Scientist: The target is a bacterial protein containing an HxlR-type helix-turn-helix domain: MSPSHIDLSRLPKPSESDCRTTREILDLVGDKWTLYVVGTLSGGSRRFNELKREIEGISQRMLTLTLRGLERDGLVTRTVFPSIPPRVDYALTELGRTLLEPVTALIAWADDNKPAIAQARRRFDEEPDPALVPFQGVIHQRR

The starting nanobody is: QVQLQESGGGLVQPGGSLRLSCAASGTKVRLGIFGWYRQAPGKERELVASILTSGFINYAESVEGRFTISRDNVKNTLYLQMNSLKPEDTAMYYCRDNIRESWGQGTQVTVSS

Predicted starting complex, target first:
Amino acid sequence: MSPSHIDLSRLPKPSESDCRTTREILDLVGDKWTLYVVGTLSGGSRRFNELKREIEGISQRMLTLTLRGLERDGLVTRTVFPSIPPRVDYALTELGRTLLEPVTALIAWADDNKPAIAQARRRFDEEPDPALVPFQGVIHQRR
Amino acid sequence: QVQLQESGGGLVQPGGSLRLSCAASGTKVRLGIFGWYRQAPGKERELVASILTSGFINYAESVEGRFTISRDNVKNTLYLQMNSLKPEDTAMYYCRDNIRESWGQGTQVTVSS
């Protein structure tokens, strides 16, 4: 046992810990299934099967993983009611609701800029300007 | 401040249609998450349909195929087209800004046989 029974008593440097935590949160919100689940739960609590039906195309495995990640980060709460069969509800926490505004702003930006991004990708995927090939090497390339 | 004003409710015969409108101010329909909810007497308020900022739409199972949520970003208005209405659809219908948790005052829909 470590000095106090804690298996992770050593704290990382503040700047490294802050950067790592921020990256993990950004990775979470960069996942489209996370965004769909959070957006759907903004409208009220849901059972698992309701979420699966309402979020077209999500697999049961992906929904399970997404909900567990959100619960782990304190963004979603899972409540079990002792009925027969047991009822399990998922809802946004107060912290999870604070994510709604930044997420929707990002989605709106993406939607507004889809055409420009598509155009930029087409230009990049086309061949480079042949004039950049140093055929003759130099041209005494005037530059 | 968010203000939501519903209209378009009324009395209709079974099988009929109604179109509900929700005029929004203090919030932009294009940039938010909005929904239609309903509450029948003696029942809890329930989601009918919602539309996410991306345009992704959710429907309650009981209305799927019969109701259509839409938005007009120029008029800043949310709509609910209700077709093939049933007596079970009788309820007060509310518009909601799901981000700001703001409610309209509601519009009554009554489907009488």

How does it sit on the target?

Colleague: Its CDR2 residues Leu52 and Phe56 lie against target Tyr36, while Asn58 and Tyr59 reach target Glu54 and Arg53. In CDR3, Asn98 meets target Ser42, and Ile99 rests on target Leu100 and Thr104. CDR1 and the framework add packing and salt bridges. Numbering is sequential along each chain, with no antibody scheme. All structures and outcomes here come from computation, not experiment.

Scientist: With that design as the reference, what about tyrosine in place of both Leu52 and Asn98 in the binder?

Colleague: The pair is predicted to be severely damaging and is dropped. Leu52 lies against target Tyr36 and Gly39, and Asn98 against target Ser42. Tyrosine might crowd either site, but this candidate has no reliable pose to inspect.

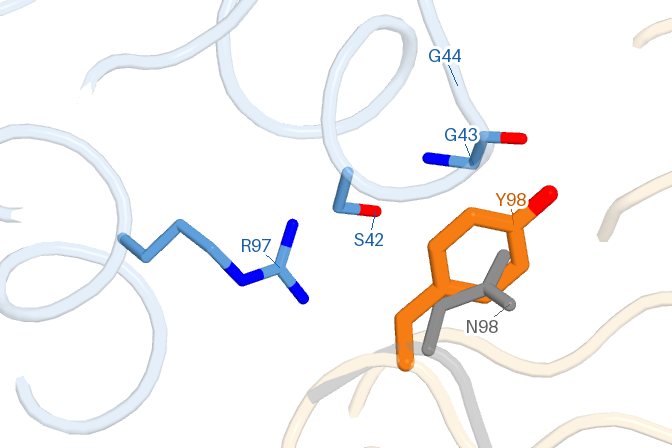
Tyrosine (orange) in place of binder Asn98 (gray), laid onto the earlier pose, with target Ser42, Gly43, Gly44 and Arg97 (blue). These views use one predicted model apiece and draw its polar contacts as dashes; only those that persist from model to model count as bonds in the text.

Scientist: And histidine in place of Asn58, with aspartate in place of Asn98?

Colleague: Predicted binding is greatly reduced, so the reference stands. The asparagines meet target Glu54 and Ser42, but their replacements cannot be placed confidently. A bulkier ring or a new negative charge could be responsible.

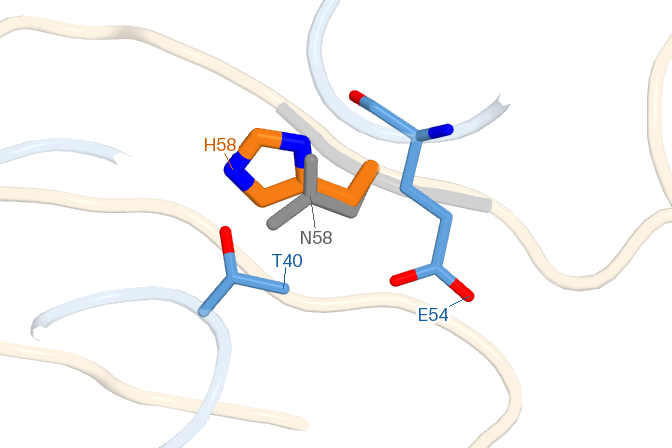
Histidine in place of binder Asn58, laid onto the earlier pose, with target Thr40 and Glu54.

Scientist: What does phenylalanine do in place of both Leu52 and Tyr59?

Colleague: The modelled interaction gets stronger, and this candidate becomes the reference. Position 52 keeps target Gly39 and trades Tyr36 for Thr40, while binder Ile33 also gains contact with that glycine. Glycine leaves the helix backbone exposed, which may suit a flat ring. Position 59 loses its backbone hydrogen bond to target Arg53 and only grazes Glu54. Neither change can be credited alone.

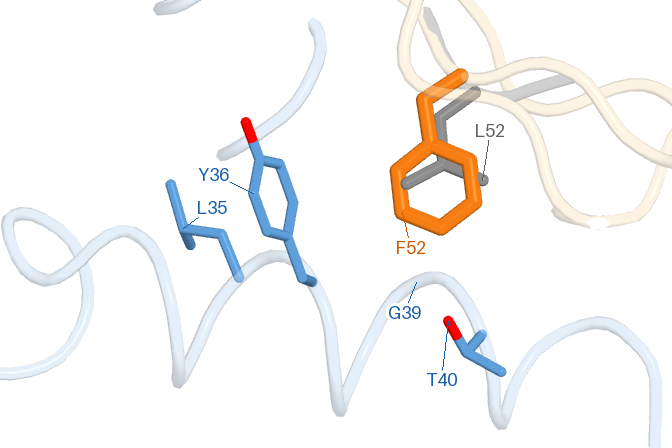
Phenylalanine in place of binder Leu52, with target Tyr36, Gly39 and Thr40.

Scientist: How about alanine in place of Thr53 and serine in place of Phe56, both in CDR2?

Colleague: They are predicted to destabilize the complex and are not kept. Thr53 packs against target Thr104, Ile107 and Ala108, whereas alanine retains only Thr104. Serine merely brushes target Tyr36, where the ring rested. Lost hydrophobic packing is a plausible cause.

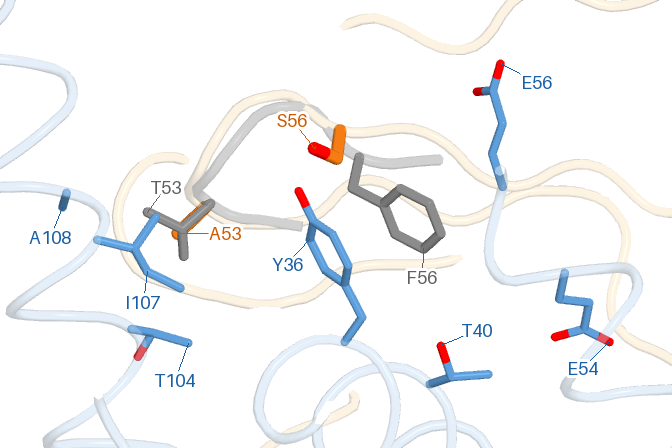
Alanine and serine in place of binder Thr53 and Phe56, with target Tyr36, Thr104, Ile107 and Ala108.

Scientist: And glutamine in place of both Asn58 and Asn98?

Colleague: Predicted binding is improved, and both carry forward. Gln58 keeps a hydrogen bond to the backbone of target Glu54 and adds one to Thr40. Gln98 retains its backbone bond to target Arg97, gains a hydrogen bond to Ser42 and reaches Gly43. The longer amides may reach partners more easily, although binder Ile33 loses target Thr104 and binder Phe52 loses target Thr40.

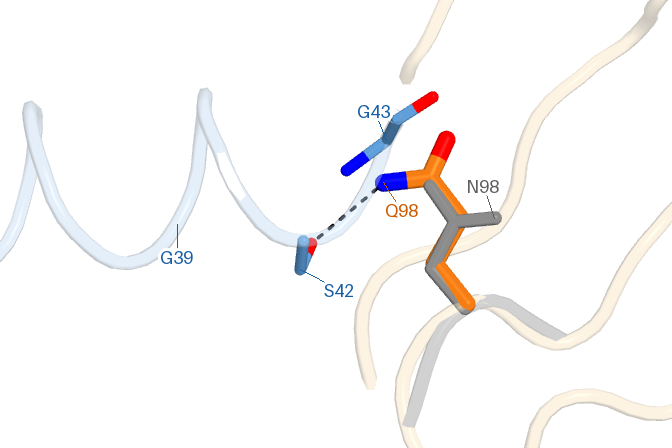
Glutamine in place of binder Asn98, with target Gly39, Ser42 and Gly43.

Scientist: What about asparagine in place of Phe52 and tyrosine in place of Phe56?

Colleague: The modelled interaction gets weaker, so neither stays. Binder positions 52 and 33 both lose target Gly39, and position 56 exchanges packing against target Tyr36 for a hydrogen bond to the Glu54 backbone. Binder Ser54 and Glu61 gain polar links to target Asp111 and Arg53, apparently too little to replace the packing.

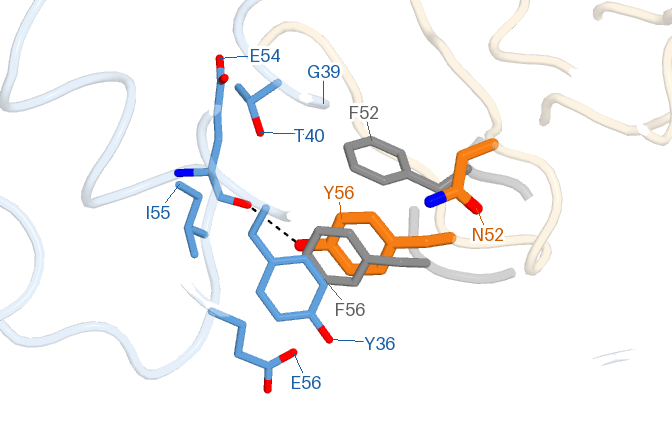
Asparagine and tyrosine in place of binder Phe52 and Phe56, with target Tyr36, Gly39 and Glu54.

Scientist: Valine in place of both Gly32 in CDR1 and Ile99 in CDR3?

Colleague: That is predicted to be strongly deleterious and is discarded. Gly32 skims target Thr104, and Ile99 fits against target Leu100, Glu101 and Thor104. Valine might crowd the first site or underfill the second, but no dependable pose emerges.

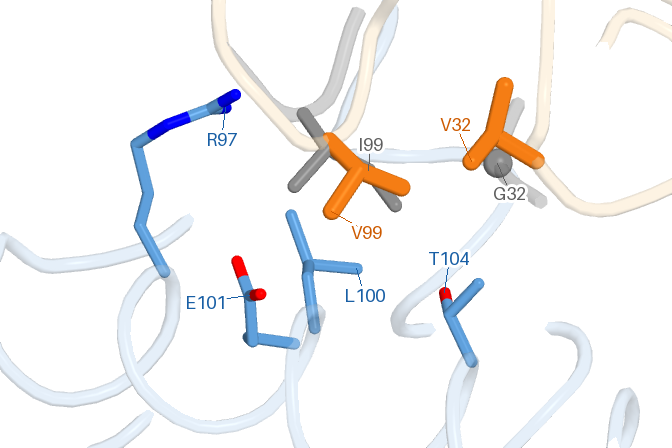
Valine in place of binder Gly32 and Ile99, with target Leu100, Glu101 and Thr104.

Scientist: What of phenylalanine in place of Leu31 in CDR1, and histidine in place of Phe52?

Colleague: Predicted binding is sharply reduced, and the reference holds. Leu31 lightly touches target Thr104 and Ala108, while Phe52 covers target Gly39. With the candidate's placement uncertain, extra bulk at 31 and polarity at 52 are only possible explanations.

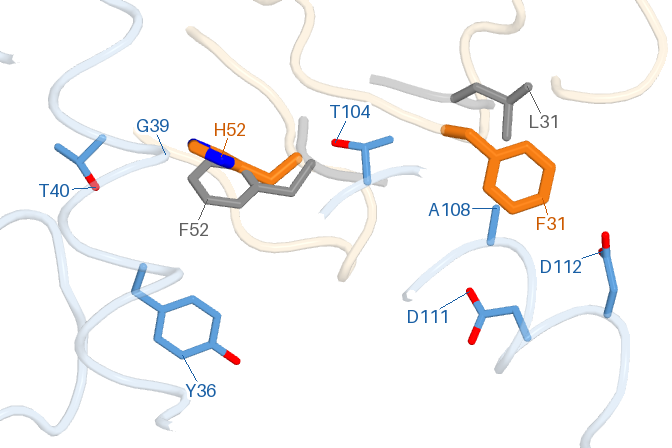
Phenylalanine and histidine in place of binder Leu31 and Phe52, with target Tyr36, Gly39, Thr104 and Ala108.

Scientist: And valine in place of Phe52, with phenylalanine in place of Ile99?

Colleague: The modelled interaction gets far weaker, so both are dropped. The original residues cover target Gly39 and the patch around target Leu100, and the candidate finds no convincing pose. Both replacements are hydrophobic, which suggests that shape matters too.

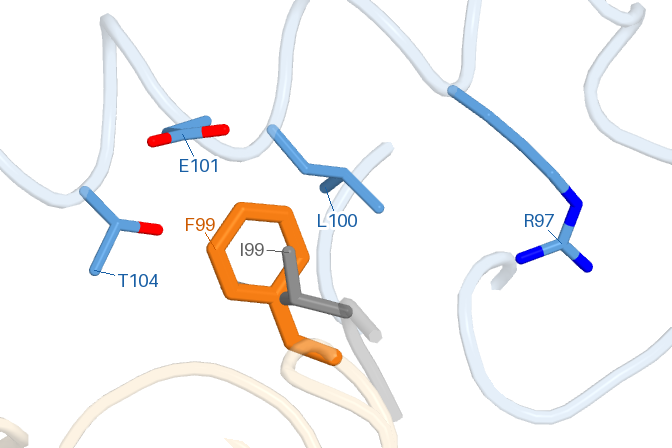
Phenylalanine in place of binder Ile99, with target Arg97, Leu100, Glu101 and Thr104.

Scientist: How about serine in place of Gly32, with alanine in place of Thr53?

Colleague: This is predicted to be advantageous and becomes the reference. Ser32 grazes target Thr104 as glycine did, and Ala53 gives up threonine's packing for faint contact with target Thr104 and Asp111. These contacts do not explain the gain. The same alanine appears in the weaker candidate with Ser56, so its partner or background seems to matter.

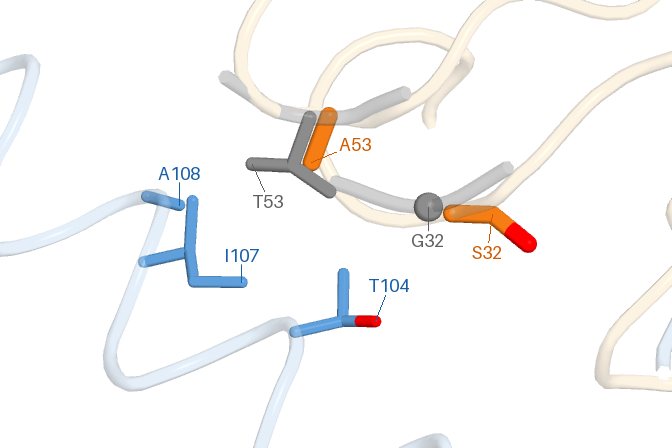
Serine and alanine in place of binder Gly32 and Thr53, with target Thr104, Ile107 and Ala108.

Scientist: Threonine in place of both Leu31 and Ile57?

Colleague: The pair is predicted to be neutral, leaving the reference as it is. Either residue at 31 just brushes target Thr104 and Ala108, and neither at 57, in CDR2, makes lasting contact.

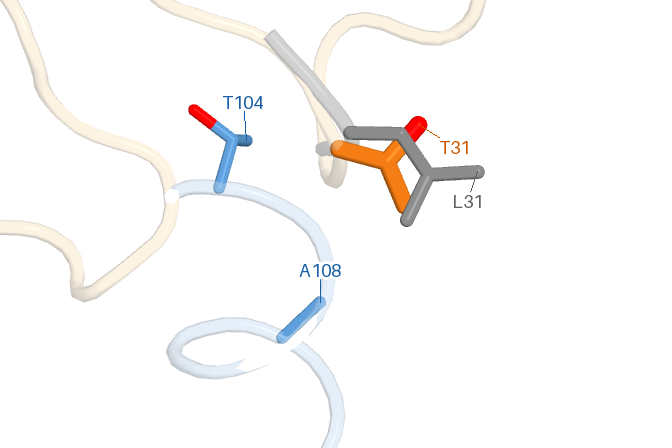
Threonine in place of binder Leu31, with target Thr104 and Ala108.

Scientist: And alanine in place of both Ser32 and Ser54?

Colleague: That is predicted to be damaging and is not kept. Position 32 still skims target Thor104, while 54, in CDR2, stays in light contact with target Ile107 and Asp111 and now grazes Lys114. Both hydroxyls are gone, but the contacts show no clear cause.

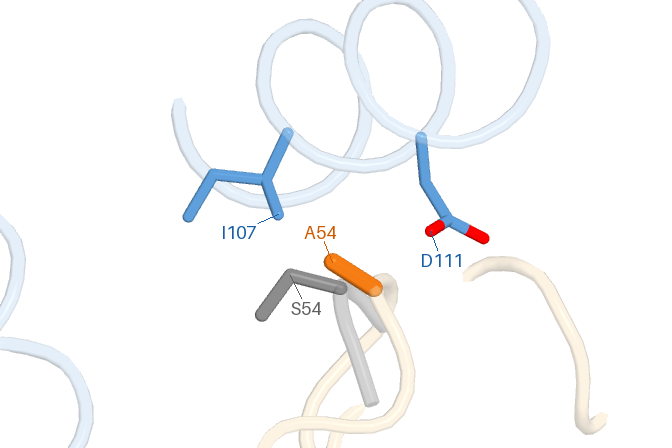
Alanine in place of binder Ser54, with target Ile107 and Asp111.

Scientist: What about asparagine in place of Lys28 in CDR1, with threonine in place of Ile57?

Colleague: Predicted binding is essentially unchanged, and the reference stays. Neither position engages the target steadily before or after, which probably explains the tolerance.

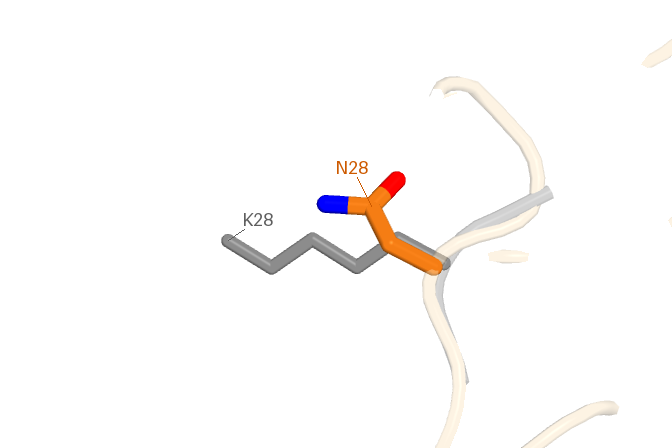
Asparagine in place of binder Lys28, with no target residue close enough to draw.

Scientist: Histidine in place of Arg30 in CDR1, and leucine in place of Phe59?

Colleague: They are predicted to destabilize the complex, so neither is retained. Histidine loses arginine's salt bridge to target Asp112. Leu59 preserves the backbone hydrogen bond to target Arg53 that Phe59 makes in the current reference, and binder Phe52 gains contact with target Tyr36. The lost charge pair seems the likelier cause, though it is not tested alone.

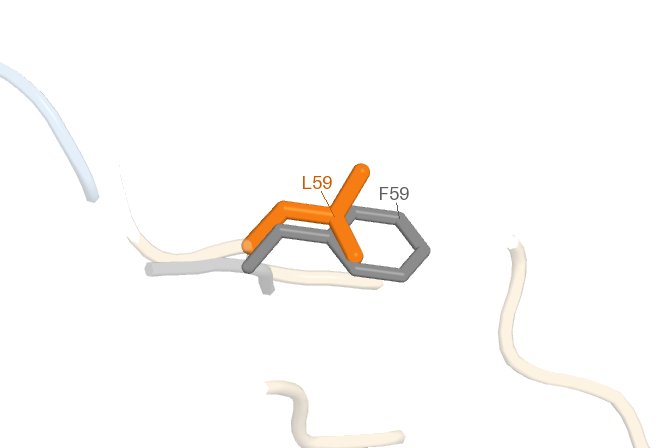
Leucine in place of binder Phe59, with no target residue close enough to draw.

Scientist: And threonine in place of Ile57, with tyrosine in place of Phe59?

Colleague: The pair is predicted to be tolerated, without displacing the reference. Position 57 still lacks a steady partner, and the backbone bond from 59 to target Arg53 fades to a light touch, suggesting that this bond is dispensable.

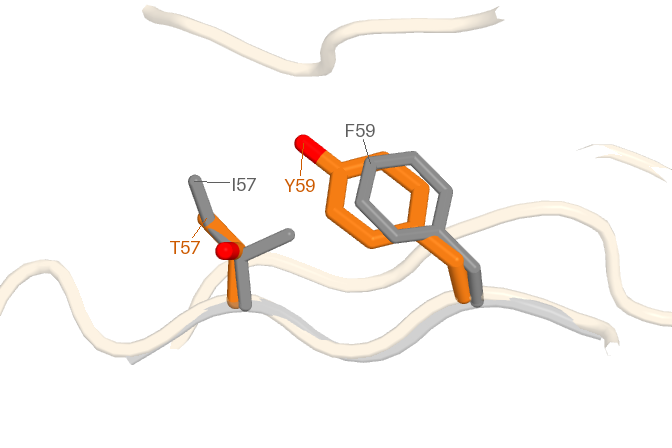
Threonine and tyrosine in place of binder Ile57 and Phe59, with no target residue close enough to draw.

Scientist: Which design comes out best overall?

Colleague: The one carrying Ser32, Phe52, Ala53, Gln58, Phe59 and Gln98: QVQLQESGGGLVQPGGSLRLSCAASGTKVRLSIFGWYRQAPGKERELVASIFASGFIQFAESVEGRFTISRDNVKNTLYLQMNSLKPEDTAMYYCRDQIRESWGQGTQVTVSS

Its predicted binding is greatly improved over the start, with moderate confidence in the modelled interface.

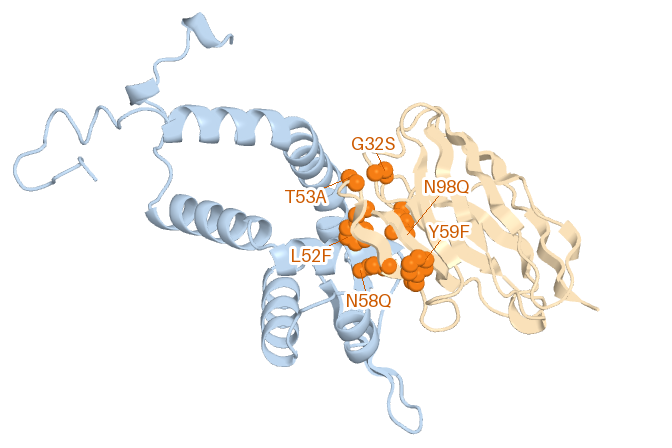
The final complex, with the target pale blue, the binder pale orange and side chains that differ from the start as orange spheres.

Scientist: So what does this target want from a binder?

Colleague: The changes come in pairs, so individual preferences are inferences. The predictions favor phenylalanine at binder position 52 over target Gly39, another at 56 against target Tyr36, and isoleucine at 99 against target Leu100 and Thr104. They also favor long, neutral amides at binder positions 58 and 98, hydrogen bonding to target Thr40 and Ser42.

Around these, binder Arg30, Glu64, Arg100 and Glu101 form salt bridges with target Asp112, Arg53, Glu101 and Arg97, respectively, though only the first is probed. Binder Ser32 and Ala53 are favored together, while 28 and 57 appear permissive and 59 accepts phenylalanine or tyrosine.

The predictions argue against smaller or more polar side chains at binder positions 52 and 56, reshaping Ile99, putting rings or negative charge at the glutamine sites, removing both hydroxyls at 32 and 54, and giving up the positive charge at 30.